# A nanobody against the helix and strand of a cytidine deaminase

A glutamate projects from the N-terminal helix of this Actinomycetota cytidine deaminase, placing a negative charge just beyond a hydrophobic patch of valine and alanines. That helix, a neighbouring β-strand and the end of a second helix formed the site for a nanobody. All structures and outcomes described here were computed, and none has been tested experimentally.

Target sequence: MSIDWEALRVAAREAMTHAYAPYSKFPVGAAALVDDGRIVTGCNVENASYGLGLCAECGLVSALHASGGGRLVAFTCVDGHGELLMPCGRCRQLLFEHGGRDLLVETPDGPMRMDGFLPFAFGPDDLSR

Starting nanobody: EVQLVESGGGLVQPGGSLRLSCAASGFTLSENKFAWFRQAPGKEREFVAESPRGRPAKYGASVVGRFTMSRDDSKNTVYLQMNSLRAEDTAVYYCAALEEVFPGSFRLYWGQGTLVTVSS

Folding the sequences together gives this model.
């Protein structure tokens, strides 16, 4: 099945309109395709204590499990101007947990596998030894 | 069951206008996000317009200033008004909807498409 990246970006922009970003003024929306056809989304939620901020990916993985679980197969993330954003390091690990090496992340140069963003990632298999 | 049915396509001369409709059933229009896409023969699907909840409509660069998206909640229908049409606007036009099935979780629905041909 081909990935409908434009439709994922539409969902990401919708999520972004709900962002709480009063400190940075930098709203972010994210969307991902689940292996059962759902699209899950999230937006960033800032905090005056900056270490407590939630990235869009946090809400996205929460929505994944709150709506029944599953595996992420494709991911995109946009800013307030509609430009693609790459996940930060923490969020790369978060996405890796729920999508694995094969998760496709949209980049300006086309889709890229998650293992290109987070080589040698720590994952569930490291805990089972 | 959610269904989206596009209508209003047809043959039109360059510089002309058409209004496309997308009638929705199986969910309420007012709380859901809609978008228009198009696909020309041999090309990938292209974004045309979207109506974010609570925000002005957003348009693709190739159509901004010429196309206007609107909605009529009483008829459960979204519209795409296409003005100043050009040959490159020839495509099958699709309506898409995101149904929120749980907070932050959506199902994507597509209509069957309506053909727009811009030719003299």
């Amino acid at each position: 099945m081909s990935i409908d990246w434009e439709a994922l970006r539409v969902a990401a922009r919708e999520a972004m309109t709900h962002a709480y970003a009063p400190y940075s003024k930098f709203p972010v929306g994210a969307a991902a395709l689940v292996d059962d056809g759902r699209i899950v989304t999230g937006c960033n939620v800032e905090n005056a204590s900056y270490g407590l901020g939630l990235c869009a990916e946090c809400g996205l993985v929460s929505a994944l499990h709150a709506s029944g679980g599953g595996r992420l197969v494709a991911f995109t993330c946009v800013d307030g101007h509609g430009e693609l954003l790459m996940p930060c390091g923490r969020c790369r690990q978060l996405l890796f947990e729920h999508g694995g090496r094969d998760l496709l992340v949209e980049t300006p140069d086309g889709p890229m596998r998650m293992d290109g963003f987070l080589p040698f990632a720590f994952g569930p298999d490291d805990l089972s030894r | 069951e959610v269904q989206l049915v596009e209508s209003g396509g047809g043959l039109v001369q360059p510089g002309g206008s058409l209004r496309l409709s997308c009638a929705a059933s199986g969910f309420t229009l007012s709380e859901n996000k809609f978008a228009w896409f198009r696909q020309a023969p041999g090309k990938e699907r292209e974004f045309v317009a979207e109506s974010p909840r609570g925000r002005p409509a957003k348009y693709g660069a190739s159509v901004v200033g010429r196309f206007t998206m609107s909605r009529d909640d009483s008829k459960n229908t979204v519209y795409l008004q296409m003005n100043s049409l050009r040959a490159e606007d020839t495509a099958v036009y699709y309506c898409a909807a995101l149904e929120e099935v749980f907070p932050g979780s959506f199902r994507l629905y597509w209509g069957q498409g309506t053909l727009v041909t811009v030719s003299s």

Residues are numbered sequentially along each chain, without an antibody numbering scheme. The nanobody's framework, CDR1 and CDR2 lay against the N-terminal helix, while CDR3 ran along the strand and reached both helices. Every substitution was in the nanobody, and each mutant was built on and compared with the reference, the best design up to that point.

## CDR3 along the strand

Arg107→Gln was predicted to be neutral. The arginine had hydrogen-bonded to the backbone of the target's Asp36 and packed against its Arg38, at the cost of bringing like charges together. Glutamine only grazed the target's Gly37 and Arg38. The lost contacts and the relieved repulsion may have cancelled, and the starting design remained the reference.

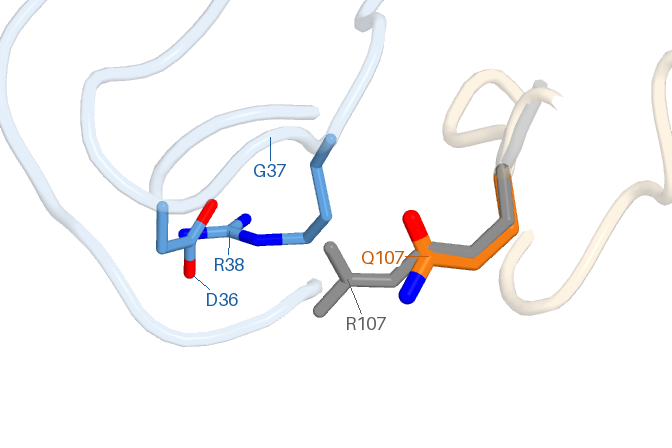
Arg107→Gln beside the target's Asp36, Gly37 and Arg38, with the old side chain in gray, the new one in orange and target residues in blue. In every panel, a dashed line is a polar contact in that particular model; the text goes by what most predictions agree on, which may be fewer bonds.

With Ser105→His + Phe106→Tyr, predicted binding was much weaker. Ser105 had hydrogen-bonded to the target's Ser67, while Phe106 paired backbones with its Ile39 and rested on its Thr41. The mutant could not be placed reliably, so there were no new contacts to show which substitution was responsible.

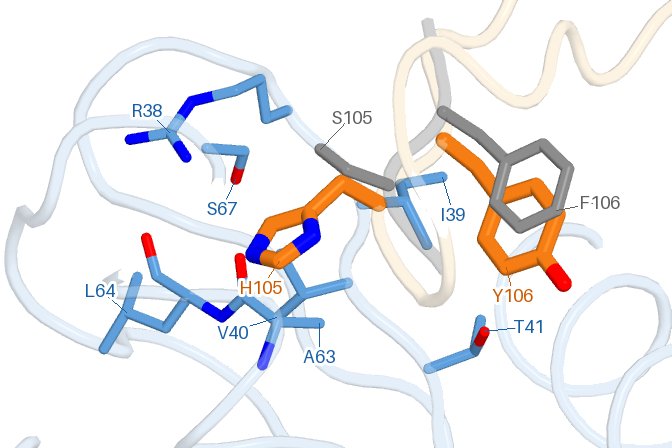
Ser105→His + Phe106→Tyr, overlaid on the reference pose near the target's Ile39, Thr41 and Ser67.

Leu98→Tyr + Phe106→Tyr outperformed the reference in silico and replaced it. Leu98 had touched the target's Ala11, whereas tyrosine packed on its Ala7 and Val10 and hydrogen-bonded to the Ala7 backbone. A ring with a polar tip suits a helix face whose small side chains leave the main chain accessible. Tyr106 simply kept the phenylalanine's contacts, which points to position 98 as the source of the gain, although neither change was tested alone. It also made His105 the likelier cause of the preceding loss.

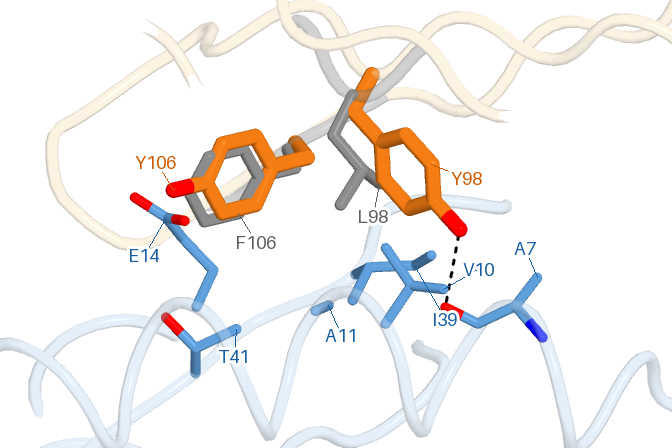
Leu98→Tyr + Phe106→Tyr with the target's Ala7, Val10, Ala11, Ile39 and Thr41.

## The helix glutamate and the strand's side chains

Arg55→Tyr + Leu108→Gly gave a large predicted loss. In the reference, Arg55 of CDR2 formed a salt bridge with the target's Glu14, and Leu108 packed on its Ile39. No dependable pose emerged. Tyrosine cannot supply the charge and glycine has no side chain to pack, so either could have contributed.

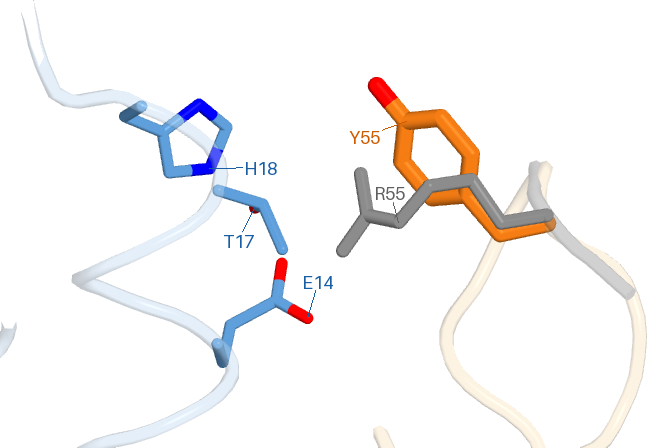
Arg55→Tyr, overlaid on the reference pose beside the target's Glu14, Thr17 and His18.

Ser105→Val was predicted to be beneficial and was carried forward. Serine's hydrogen bond to the target's Ser67 gave way to packing against its Arg38, Val40 and Ser67. This niche between strand and helix apparently rewarded a compact hydrophobic group more than a hydroxyl. Valine's preference for extended backbones may also have helped.

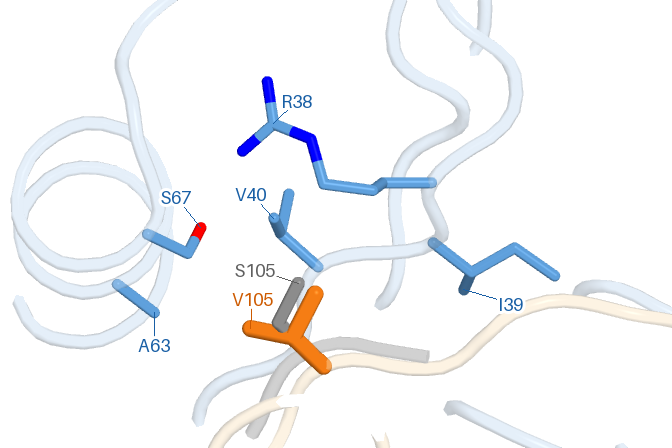
Ser105→Val among the target's Arg38, Val40 and Ser67.

Arg107→Lys + Leu108→Gln underperformed badly in silico. Lysine kept the positive charge but lost the hydrogen bond to the target's Asp36 and found no lasting partner. Gln108 only brushed the target's Ala7 and Ile39, where leucine had packed on Ile39. Since position 107 had earlier tolerated glutamine, a polar group on this hydrophobic patch was the more plausible problem.

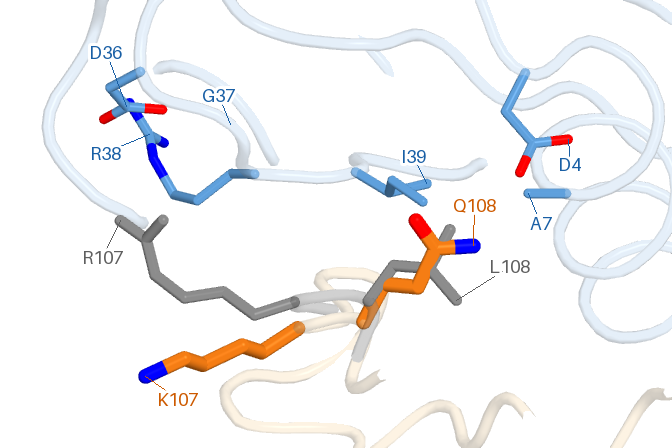
Arg107→Lys + Leu108→Gln near the target's Ala7, Asp36, Arg38 and Ile39.

## CDR3 between the two helices

Predicted binding was weaker for Phe102→Ile + Gly104→Leu + Leu108→Ile. Each new residue kept its predecessor's contacts: Ile102 with the target's Ala66 and Ser67, Leu104 through backbone hydrogen bonds to its Thr41, and Ile108 with its Ile39. Elsewhere, the nanobody's Arg107 gained packing on the target's Arg38, while Tyr98 lost its packing on Ala7. The loop may have shifted, but the contacts did not clearly explain the loss.

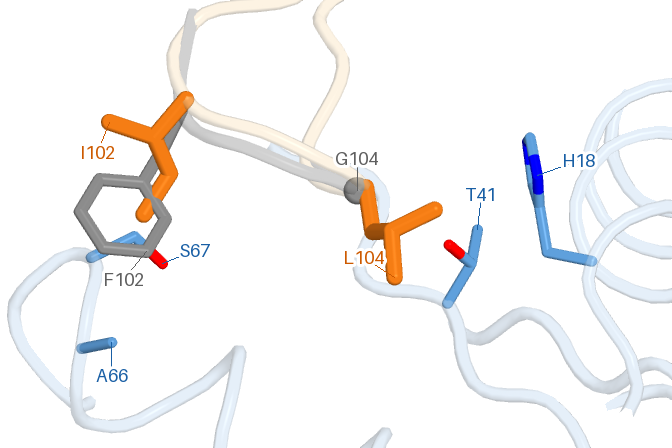
Phe102→Ile + Gly104→Leu with the target's Thr41, Ala66 and Ser67.

Phe102→Tyr + Val105→Tyr + Arg107→Asp was predicted to be strongly deleterious, and the binding mode became uncertain. Aspartate might have complemented the target's Arg38, but it would also have sat near the acidic Asp36. Tyrosine at 105 may have overfilled the niche that valine occupied, consistent with the earlier histidine mutant.

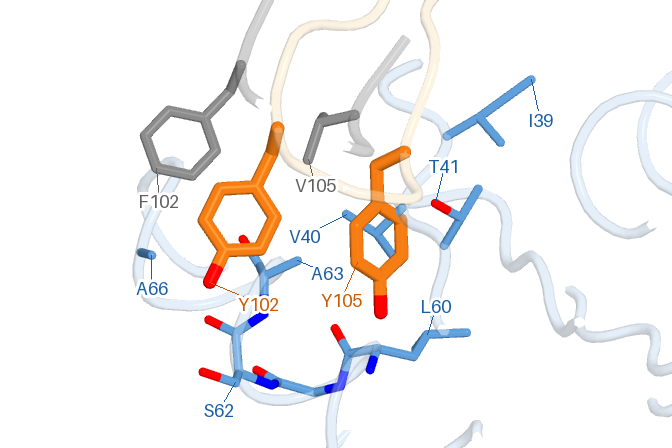
Phe102→Tyr + Val105→Tyr, overlaid on the reference pose near the target's Val40, Thr41, Ala63 and Ala66.

A large predicted loss also followed Phe102→Tyr + Gly104→Asp + Leu108→Arg, which had no convincing placement. Arginine put a charge where leucine had covered the target's Ile39, and aspartate put another where glycine's backbone had met its Thr41. Either could be costly to bury, though their effects could not be separated from that of Tyr102.

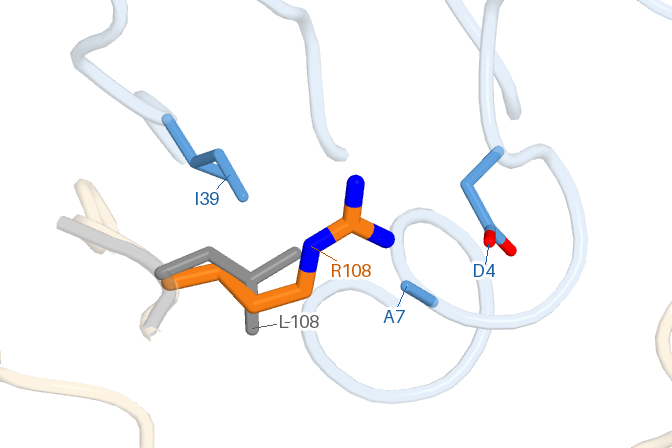
Leu108→Arg, overlaid on the reference pose beside the target's Asp4, Ala7 and Ile39.

Tyr98→Val + Phe102→Ile + Gly104→Asn fell far below the reference in silico, again without a trustworthy pose. Valine lacks both the reach and the hydroxyl that tyrosine had brought to the target's Ala7 and Val10. Replacing Gly104 may also have restricted the loop, although leucine there had preserved the backbone bonds.

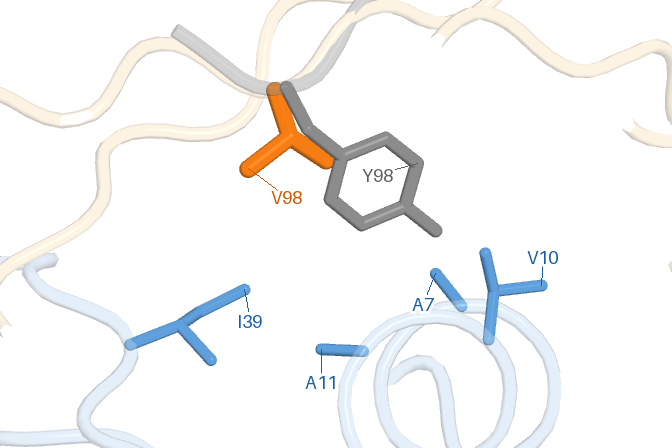
Tyr98→Val, overlaid on the reference pose against the target's Ala7, Val10 and Ala11.

For Val105→Ser + Tyr106→Trp, predicted binding was much weaker. Serine regained its hydrogen bond to the target's Ser67 but surrendered valine's packing. Tryptophan kept the backbone pairing, packed on the target's Glu14, Ile39 and Thr41, and hydrogen-bonded to Thr41. Meanwhile, framework Trp110 lost contact with the target's Asp4. Undoing the valine probably explained part of the loss, and the larger ring's extra contacts did not make up for it.

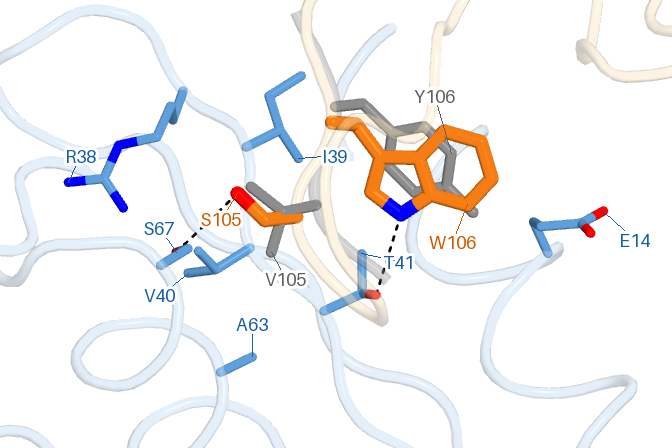
Val105→Ser + Tyr106→Trp with the target's Glu14, Ile39, Val40, Thr41 and Ser67.

## The hydrophobic face of the N-terminal helix

Tyr98→Glu alone was predicted to be severely deleterious. It removed the ring from the target's Ala7 and Val10, and no reliable complex was obtained. A carboxylate is poorly suited to that nonpolar surface and cannot donate a hydrogen bond to a backbone carbonyl. The target's nearby Glu14 may have repelled it as well.

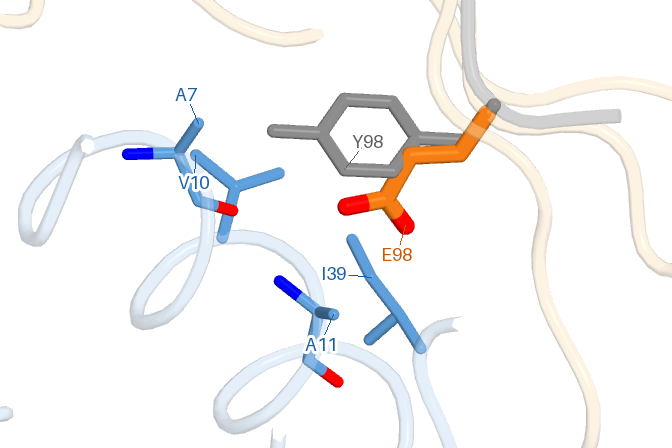
Tyr98→Glu, overlaid on the reference pose against the target's Ala7, Val10 and Ala11.

Tyr98→Ile + Leu108→Phe underperformed in silico. Ile98 made no persistent contact, while Phe108 packed on the target's Ala7 as well as its Ile39. The nanobody's Phe47 and Arg107 picked up contacts, but its Lys33 lost packing on the target's Val10 and Glu14. Its Glu50 also lost a salt bridge to the target's Arg13 and lay close to the like-charged Glu14. These changes suggested that the nanobody had resettled less favorably on the helix.

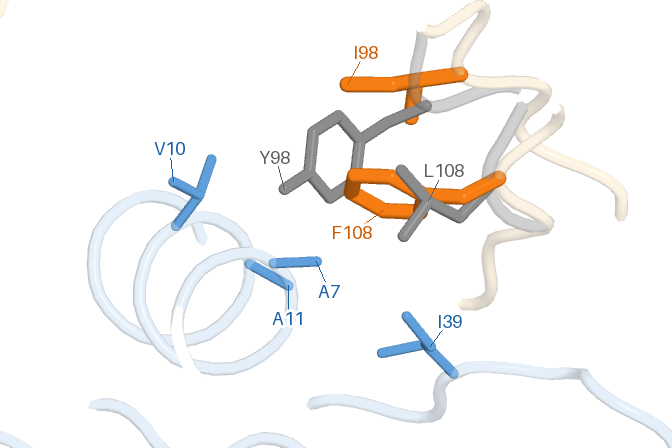
Tyr98→Ile + Leu108→Phe with the target's Ala7, Val10, Ala11 and Ile39.

## The second helix and the ends of the strand

Phe102→Gln left predicted binding essentially unchanged, and the reference was kept. Phenylalanine had packed on the target's Ala66 and Ser67, while glutamine touched only Ser67. The aromatic ring therefore seemed dispensable at this edge of the site.

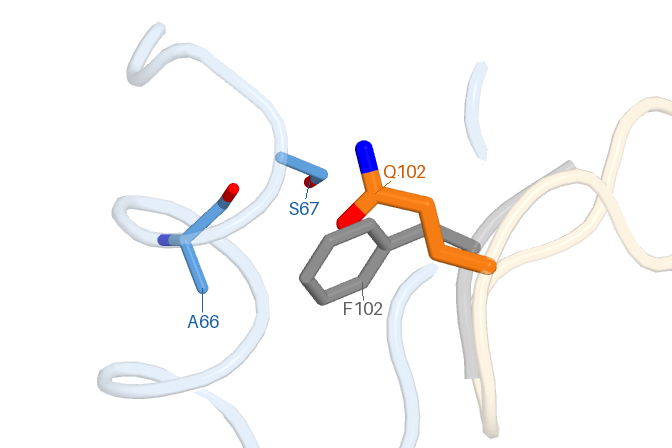
Phe102→Gln beside the target's Ala66 and Ser67.

Gly104→His + Val105→Tyr + Tyr106→Trp produced a large predicted loss and no well-defined pose. It enlarged consecutive residues in the segment that had paired with the target's Ile39 and Thr41 and packed on its Val40. Crowding was a reasonable inference, since main chains must approach closely to pair.

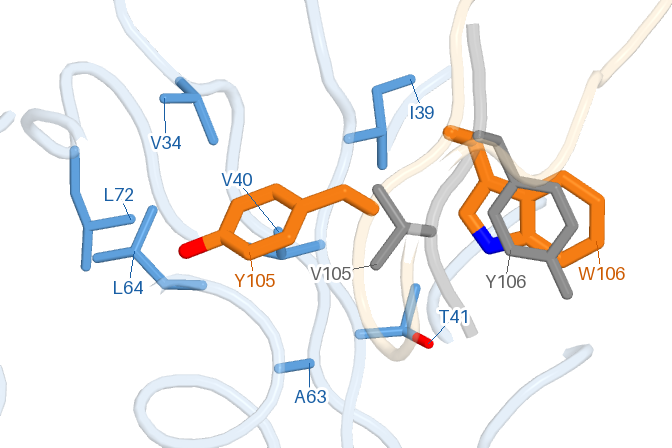
Val105→Tyr + Tyr106→Trp, overlaid on the reference pose near the target's Ile39, Val40, Thr41 and Ala63.

Tyr98→Leu + Arg107→Gly was predicted to bind far more weakly. Leucine packed on the target's Val10 and Ala11 but could not hydrogen-bond to Ala7, and glycine lost the link to its Asp36. The nanobody's Leu108 moved from the target's Ile39 to Ala7, Trp110 left Ala7, and Arg55 lost its salt bridge to Glu14. Losing the tyrosine and loosening the loop could both have disturbed the fit.

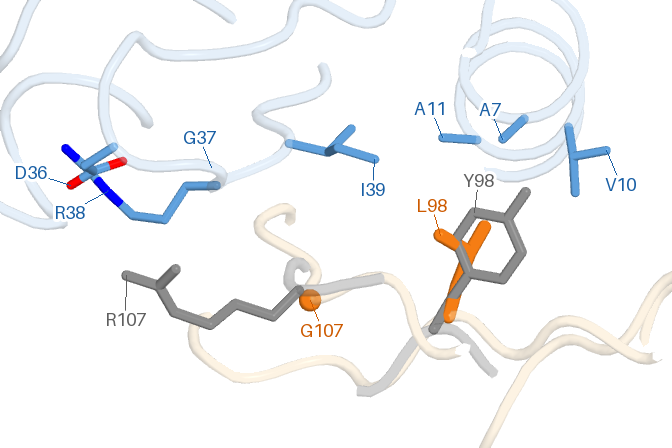
Tyr98→Leu + Arg107→Gly with the target's Ala7, Val10, Ala11, Asp36 and Arg38.

## CDR1 and CDR2 around the glutamate

Lys33→Ile + Pro52→Lys + Phe102→Gln gave a predicted gain and became the reference. Lys33 had packed on the target's Val10 and Glu14 and formed a salt bridge with Glu14. Isoleucine kept only the Glu14 packing, while Lys52 packed on that glutamate and took over the salt bridge, where proline had made only glancing contact. Gln102 again touched the target's Ser67.

Nearby, the nanobody's Phe47 gained a backbone hydrogen bond with the target's Glu6, and Phe37 lost contact with its Val10. The nanobody's Lys58 packed on the target's Arg13 despite their like charges. Because Gln102 had been neutral alone, the gain probably came from the rearrangement around Glu14, though positions 33 and 52 were not tested separately.

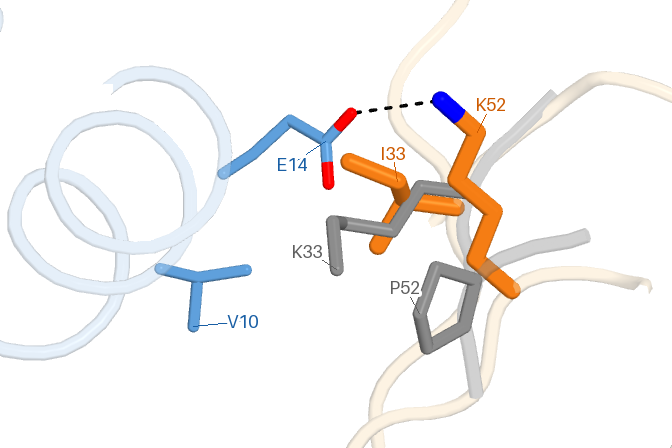
Lys33→Ile + Pro52→Lys with the target's Val10 and Glu14.

## What the target wants

That last mutant was the best design overall, carrying Lys33→Ile + Pro52→Lys + Leu98→Tyr + Phe102→Gln + Ser105→Val + Phe106→Tyr. Its interface was confidently modelled, and its predicted binding was much stronger than that of the starting nanobody.

Final nanobody: EVQLVESGGGLVQPGGSLRLSCAASGFTLSENIFAWFRQAPGKEREFVAESKRGRPAKYGASVVGRFTMSRDDSKNTVYLQMNSLRAEDTAVYYCAAYEEVQPGVYRLYWGQGTLVTVSS

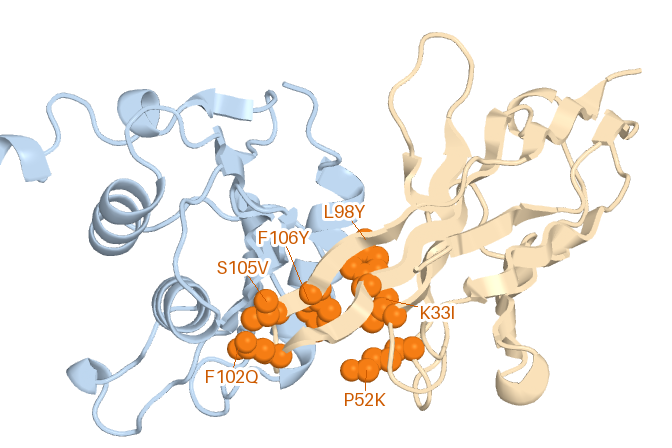
The final complex, with the target in pale blue, the nanobody in pale orange and side chains that differ from the start as orange spheres.

On the N-terminal helix, the predictions favored tyrosine at nanobody position 98, covering the target's Ala7 and Val10 and bonding to the backbone. They also favored positive charge around the target's Glu14, supplied by Lys52 and Arg55 with Ile33 packed alongside. The nanobody's Arg45 and Glu50 formed salt bridges with the target's Asp4 and Arg13, and its Phe37, Phe47 and Trp110 lined the same end of the target, though none of these was varied.

Along the strand, the favored arrangement paired the backbones of nanobody Gly104 and Tyr106 with the target's Thr41 and Ile39. It had a compact hydrophobic valine at 105 and leucine at 108 over Ile39. Positions 102 and 107 were more forgiving, each accepting glutamine.

The clearest thing to avoid, by these predictions, was an acidic residue at 98. Aliphatic replacements for that tyrosine, any replacement of Gly104 or Leu108, rings at 105 and tryptophan at 106 also appeared only in mutants that underperformed, but always alongside other substitutions, so those warnings are less certain.